Minibinder variants against phosphoribosylglycinamide formyltransferase

The target is phosphoribosylglycinamide formyltransferase from the Terrabacteria group, or possibly one domain of it.

Target sequence: MTPEETAVLDRLRAVCLALPEVEERESHGEPTWFIRGKRTLAMFSSHHHGKRLGFWCPAPEGVQELRMEQDPDVFYRPPYVGVHGWLGVNLDAGPDWEDVEEIVRDAYLKVAPKTLAARLA

Starting binder: SELEEIISKEIEIMVAAAAEYFGPELEYSEKEWNRLRRVARELIEALIEEELEEGPLTKSALHEVFTQTFFKLGDVVQEIKKEKAAAAQ

A model of the two together, with the target as the first chain:
Amino acid sequence: MTPEETAVLDRLRAVCLALPEVEERESHGEPTWFIRGKRTLAMFSSHHHGKRLGFWCPAPEGVQELRMEQDPDVFYRPPYVGVHGWLGVNLDAGPDWEDVEEIVRDAYLKVAPKTLAARLA
Amino acid sequence: SELEEIISKEIEIMVAAAAEYFGPELEYSEKEWNRLRRVARELIEALIEEELEEGPLTKSALHEVFTQTFFKLGDVVQEIKKEKAAAAQ
Repeated sequence: MTPEETAVLDRLRAVCLALPEVEERESHGEPTWFIRGKRTLAMFSSHHHGKRLGFWCPAPEGVQELRMEQDPDVFYRPPYVGVHGWLGVNLDAGPDWEDVEEIVRDAYLKVAPKTLAARLA
Repeated sequence: SELEEIISKEIEIMVAAAAEYFGPELEYSEKEWNRLRRVARELIEALIEEELEEGPLTKSALHEVFTQTFFKLGDVVQEIKKEKAAAAQ
């Protein structure tokens, strides 16, 4: 990985690991974050083979379409999981990290067990 | 059954998407396509059994099963890539 990719990964890692009971594991060669080792919170996407630098995560109903419409250079429909409403986030263009934190928090609230989600509310 | 038709159609979509995303540079043989299909079905069936232990199989649970299976197919594509690299030496 390039220094730029490493810096983005480190920042995203910090965002994900700040949430309760989030764990990191490698899945298909990419860093991936899970809630209690079970539900996928986010998956890192590197530049490997022309892929976009960023991450994929679940999103609340309607958010994928809304964000893609408002900023298509940043937000996209990831391959396959996009049909389930997952959001792809391009981090190549100098991301707004406050927005990233909100996106990851919303993904957490969507997929976490109710008892964990209540701790954030 | 209706569930079996849904699964069969989803496997074709999922395998094509996994092959393209995780191994776009690879040329897959018919055996390798069938391996991806077989693994997808086995994983989906196993994950559905797990979901049924927790409650009824909702549409949301089924989508989670498909998502998890898609990511696991990435591991299979990496195995195929390694096998092709080894065969080329």

The structures and effects described here are computed predictions, and none has been verified by measurement.

The first mutant carries A46E, which, per the model, probably does not alter affinity for the target. Position 46 lies in the binder's second helix, and neither alanine nor glutamate keeps a lasting contact there, which may be why the added charge is tolerated. Elsewhere the binder gains contacts with target His84 and loses some with Lys38 and Arg39. The starting design remains the incumbent, the best design so far.

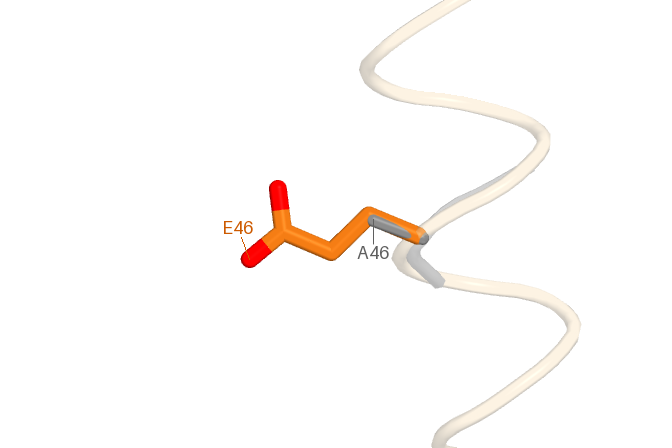
A46E is shown with the old side chain in gray and the new one in orange; target residues, blue in the close-ups, are too distant to appear here. Each close-up shows one of several predicted models, with close polar atoms joined by dashes; a bond that most other predictions lack is treated as absent in the text.

The binder bearing E10L is predicted to underperform the incumbent by a wide margin. Glu10, in the binder's first helix, lies against target Tyr80 and forms a hydrogen bond with it. Leucine is similar in size, but its side chain cannot make that bond, a plausible cause of the drop. The mutant cannot be placed reliably on the target, so its contacts are unknown, and Glu10 stays.

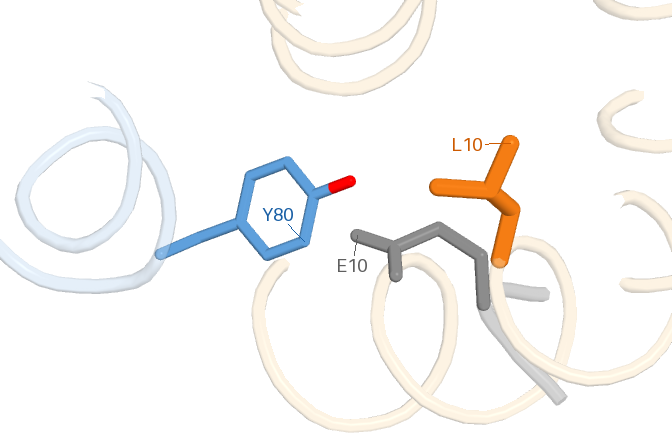
E10L is shown beside target Tyr80, with the mutant laid onto the earlier design's pose.

What is modeled next is Q68D/F70V, and it appears to impair binding severely. Both positions are in the binder's third helix, where Gln68 hydrogen-bonds to the backbone of target Lys38 and Phe70 rests against target Tyr80. Aspartate is shorter than glutamine and lacks its hydrogen-bond donor, while valine has much less reach than phenylalanine. Either could be responsible, and the mutant has no trustworthy bound arrangement to help decide. Neither is kept.

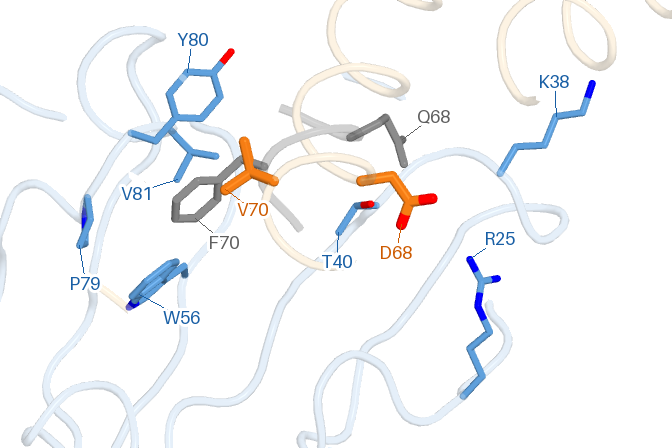
Q68D/F70V is shown with target residues including Lys38, Thr40, Tyr80 and Val81.

The binder bearing E25Y is expected to engage the target about as tightly as the incumbent does. Glu25 sits in a binder loop without a regular partner, whereas tyrosine reaches target His49. The binder's third helix also picks up contacts with target His28, Val81 and His84. These additions bring no clear benefit, and the substitution is not carried forward.

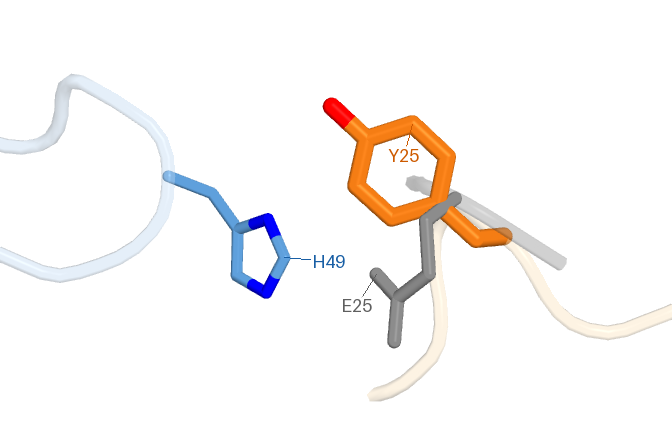
E25Y is shown with target His49.

According to the prediction, the F71L/D75T mutant binds the target much as the incumbent does. In the binder's third helix, Phe71 touches a hydrophobic patch made of target Met43, Trp56, Val81 and Trp86, of which leucine retains only Met43. Binder Asp75 hydrogen-bonds to the backbone of target His28, a residue that threonine only grazes. The lost contacts seem dispensable, although one substitution could be offsetting the other. The incumbent is unchanged.

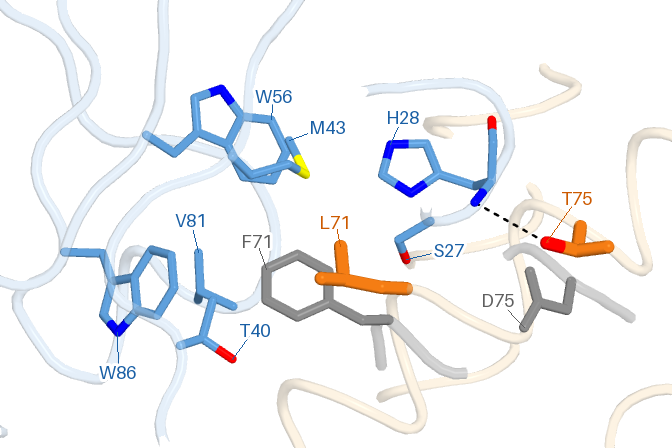
F71L/D75T is shown with target residues including His28, Met43, Trp56, Val81 and Trp86.

When binding is assessed for M14V, the mutant is computed to bind about as strongly as the incumbent. Met14, in the binder's first helix, is among the side chains surrounding target Tyr80, and valine keeps that contact. A shorter hydrophobic side chain therefore seems sufficient, but it offers no advantage and Met14 stays.

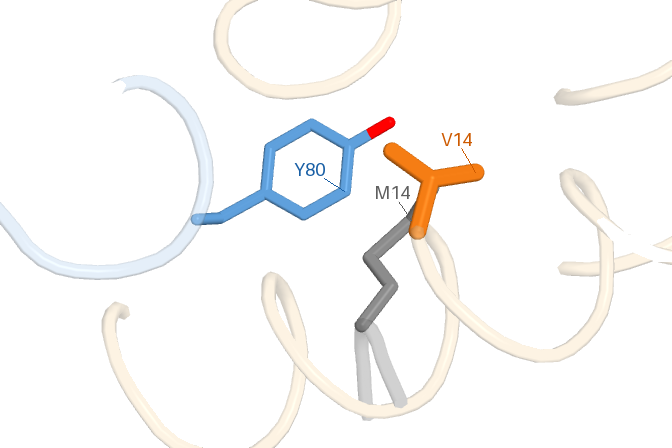
M14V is shown with target Tyr80.

Per the model, Y21I/F22L probably boosts affinity for the target. Near the end of the binder's first helix, Tyr21 touches target Lys51, Trp56 and Pro79, and its backbone hydrogen-bonds to Lys51. Isoleucine keeps only the Pro79 contact, while binder Leu22 meets target His28 as phenylalanine did. The binder shifts on the target, its Glu10 gaining a hydrogen bond to target His84 and its Glu50 a salt bridge to target Arg39, as links to target Lys38 are lost. The smaller side chains may let the helices settle more favorably, though neither can be credited alone. This mutant becomes the incumbent.

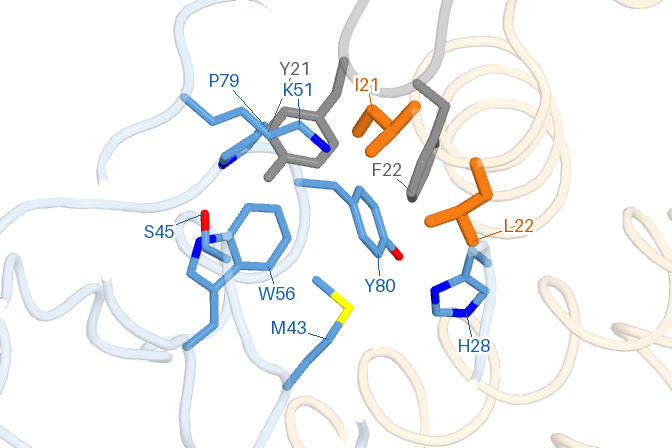
Y21I/F22L is shown with target residues including His28, Lys51, Trp56 and Pro79.

The binder bearing F71Y falls far short of the incumbent in the prediction. In the shifted arrangement, binder Phe71 lies among target His28, Thr40, Met43, Val81 and Trp86. Tyrosine leaves Val81 and Trp86, meets target Ser27 and Phe34, and hydrogen-bonds to target Thr32. A hydroxyl needs room and is costly to remove from water, so it may draw the ring off the hydrophobic patch at a price the new bond does not repay. The substitution is dropped.

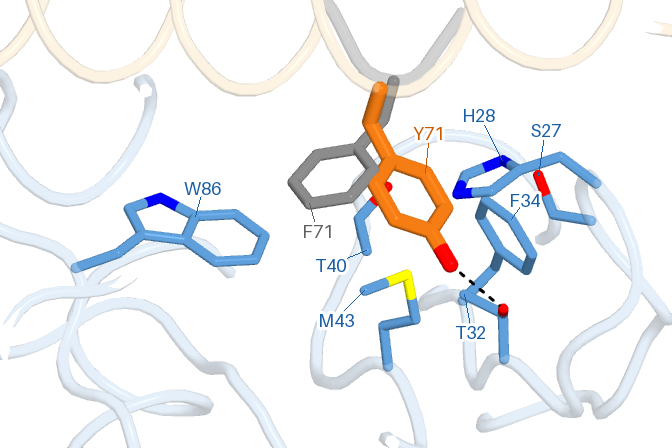
F71Y is shown with target residues including Thr32, Phe34, Met43 and Trp86.

The substitution modeled in this case is T67A, and it appears to enhance binding to the target. Thr67, in the binder's third helix, touches target Val81, His84 and Trp86 and hydrogen-bonds to the tryptophan. Alanine stays against Val81 and Trp86, and binder Glu64 now supplies a hydrogen bond to Trp86. A small nonpolar side chain probably fits this surface better, especially when a neighbor can satisfy the tryptophan's ring NH. T67A joins Y21I/F22L in the incumbent.

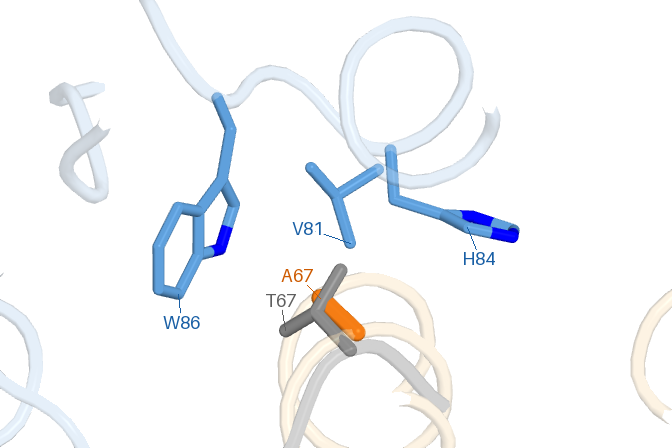
T67A is shown with target Val81, His84 and Trp86.

The binder bearing E10I is predicted to engage the target less tightly than the incumbent does. Binder Glu10 now hydrogen-bonds to both Tyr80 and His84 of the target, whereas isoleucine finds no lasting partner. Binder Ile13, Met14 and Ala17 also lose touch with Tyr80. Together with E10L, this suggests that the glutamate's polar tip holds the first helix against the tyrosine. Glu10 is retained.

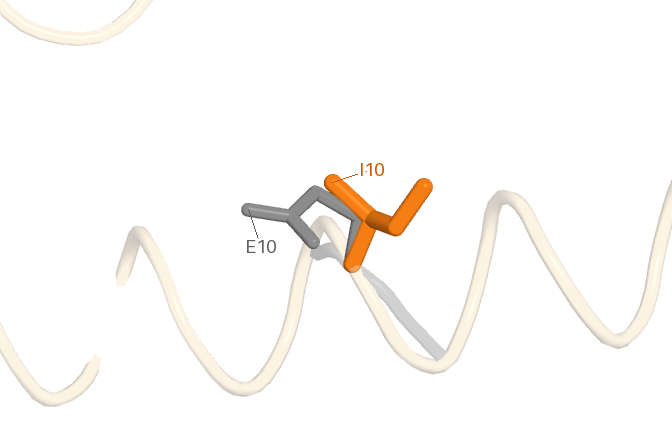
E10I is shown with the old binder laid onto the new pose and no target residue near enough to draw.

According to the prediction, the E54R mutant binds essentially no differently from the incumbent. Glu54, in the binder's second helix, lies against target Lys114 and hydrogen-bonds with it. Arginine bonds instead to the backbone of target Lys110 and Ala112, while bringing its positive charge near target Arg39. Gains and losses may roughly cancel, and the incumbent keeps its glutamate.

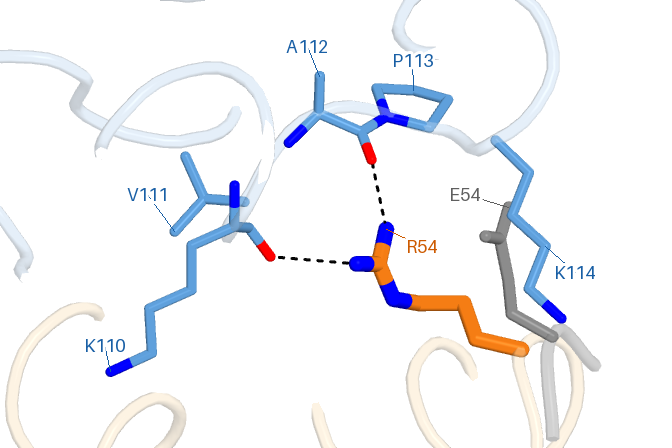
E54R is shown with the target stretch from Lys110 to Lys114.

Assessed for binding, L47K/F70H is computed to hold the target far less strongly than the incumbent. Leu47, in the binder's second helix, leans on target Arg39, while lysine only brushes target Lys38. Binder Phe70 covers target Tyr80 and Val81, and the smaller, more polar histidine keeps only Tyr80. The salt bridge from binder Glu64 to target Lys110 also disappears. Reduced hydrophobic contact is a likely cause, but the share of each substitution is unknown, and both are discarded.

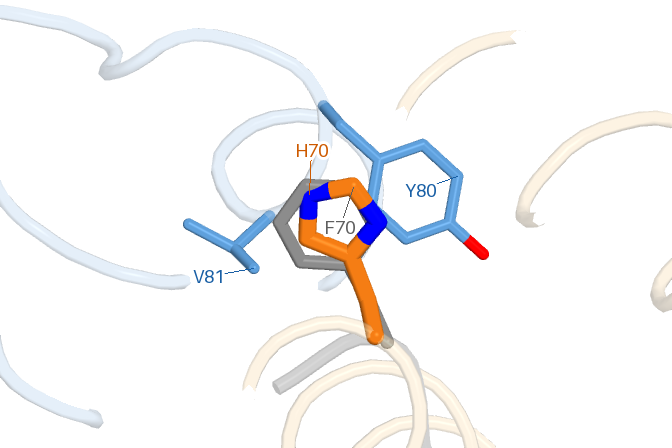
F70H is shown with target Tyr80 and Val81.

Per the model, A17L/G74T probably lowers affinity for the target. In the binder's first helix, Leu17 touches target Tyr80 as alanine did. In the third, Gly74 scarcely reaches target His28, whereas threonine rests against it and adds a hydrogen bond. However, binder Ile21 loses target Pro79, and binder Lys72 approaches the similarly charged target Arg25. Extra bulk at one or both positions may disturb how the helices sit. The pair is not kept.

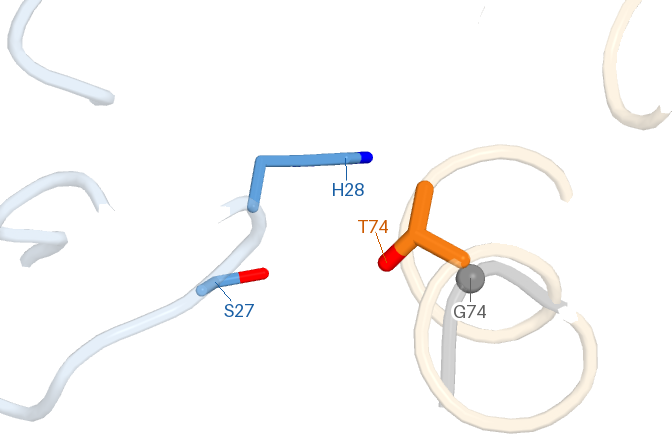
G74T is shown with target Ser27 and His28.

The binder bearing F71V is predicted to outperform the incumbent. Binder Phe71 touches target Met43, Trp56, Val81 and Trp86, while valine meets just Thr40 and Trp86. Elsewhere, binder Ile21 reaches target Trp56, and the backbones of binder Gly74 and target His28 form a hydrogen bond. A compact nonpolar side chain may allow the third helix to come closer. The intermediate-sized leucine brought no gain earlier, though it came with D75T and in a different background. F71V is carried into the incumbent.

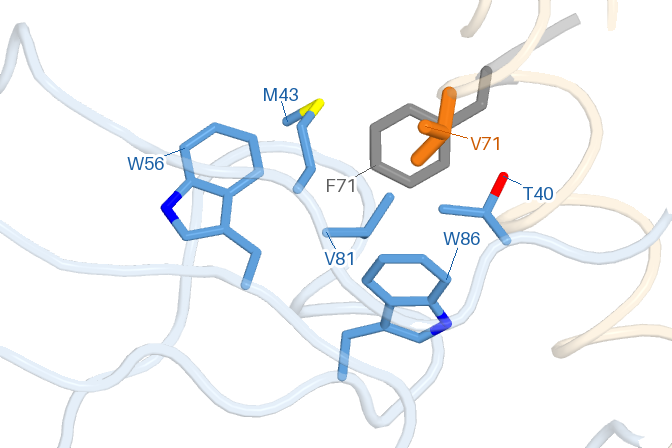
F71V is shown with target Thr40, Met43, Trp56, Val81 and Trp86.

Q68N, as modeled, appears to leave binding largely unaffected. Binder Gln68 lies along target Arg39 and Thr40 and hydrogen-bonds to the Thr40 backbone. Asparagine keeps that bond and adds others to the Thr40 side chain and the backbone of target Lys38, but binder Asp75 loses its bonds to target Ser27. Either amide seems to serve this loop, and Gln68 stays.

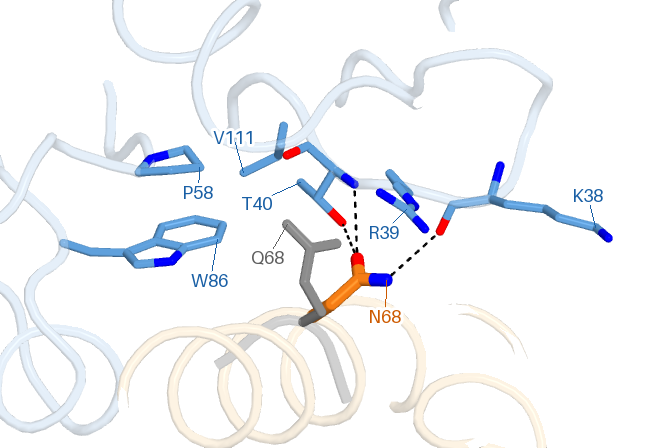
Q68N is shown with target residues including Lys38, Arg39 and Thr40.

The binder bearing S60E/Q78E is expected to engage the target about as tightly as the incumbent does. Both positions are in the binder's third helix. Ser60 has no regular partner, while glutamate there forms a salt bridge with target Lys110 but lies near target Glu61. Binder Gln78 runs along target Glu26, Ser27 and His28, and its replacement bonds to the His28 backbone but sits near the negative Glu26. Each new charge meets both a partner and a like charge, which may explain the even result. Neither is adopted.

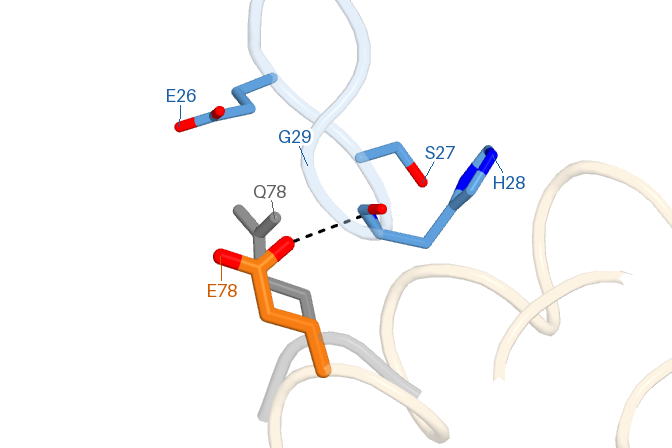
Q78E is shown with target Glu26, Ser27, His28 and Gly29.

According to the prediction, the E64Y/F70H mutant binds the target far worse than the incumbent. Glu64, in the binder's third helix, touches target Pro58 and Val111, hydrogen-bonds to Trp86 and forms a salt bridge with Lys110. Tyrosine keeps only Val111 and bonds to target Arg39 instead. Binder His70 stays on target Tyr80, gives up Val81 and bonds to His84, while binder Glu10 loses its hold on both Tyr80 and His84. F70H has now appeared in two strongly disfavored mutants, but never alone, so the blame cannot be assigned. The incumbent stands.

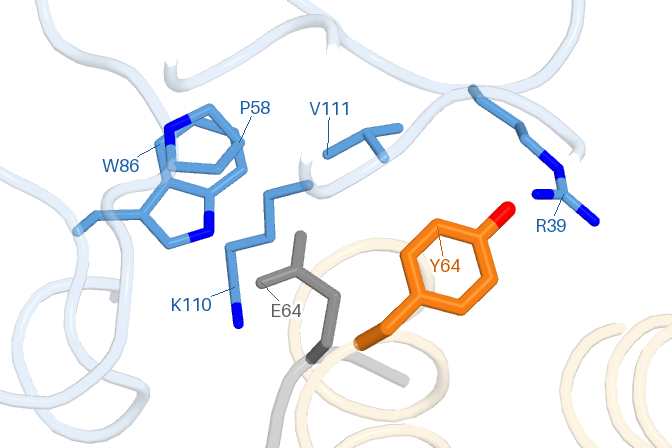
E64Y is shown with target Arg39, Pro58, Trp86, Lys110 and Val111.

The best design in the series carries Y21I/F22L/T67A/F71V. It is predicted to bind far better than the starting binder, and its interface is modeled with confidence.

Final binder: SELEEIISKEIEIMVAAAAEILGPELEYSEKEWNRLRRVARELIEALIEEELEEGPLTKSALHEVFAQTFVKLGDVVQEIKKEKAAAAQ

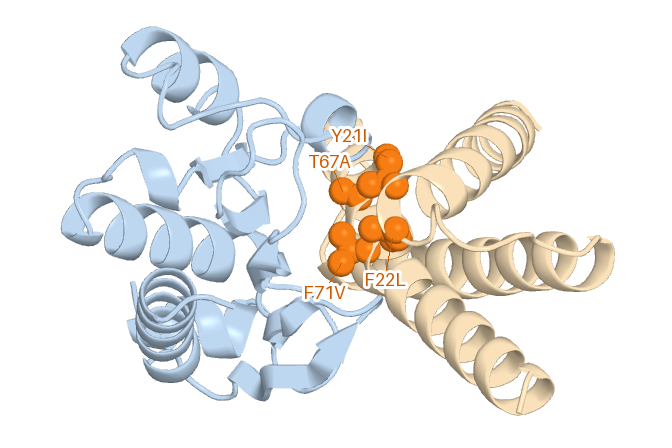
The whole final complex is shown with the target in pale blue, the binder in pale orange and the side chains that differ from the start as orange spheres.

The predictions favor a binder that surrounds target Tyr80 with nonpolar side chains, here Ile13, Met14, Ala17 and Phe70, and secures it with a glutamate at position 10 that also bonds to target His84. Facing target Val81 and Trp86, they favor small nonpolar residues, alanine at binder position 67 and valine at 71. At binder positions 21 and 22, isoleucine and leucine are preferred as a pair to the aromatic residues. Around this core, binder Glu64 links to target Trp86 and Lys110, binder Leu47, Glu50 and Glu51 meet target Arg39, and an amide at position 68 bonds to target Thr40.

The predictions argue against an aliphatic residue at binder position 10 and against tyrosine at 71. With less certainty, because the evidence comes from paired substitutions, they also argue against replacing Phe70 or enlarging Ala17 and Gly74. Binder positions 14, 25, 46, 54, 60 and 78 tolerate the changes tried. Added contacts alone are a poor guide for this target, and every predicted gain in the series comes with smaller, nonpolar side chains at the interface.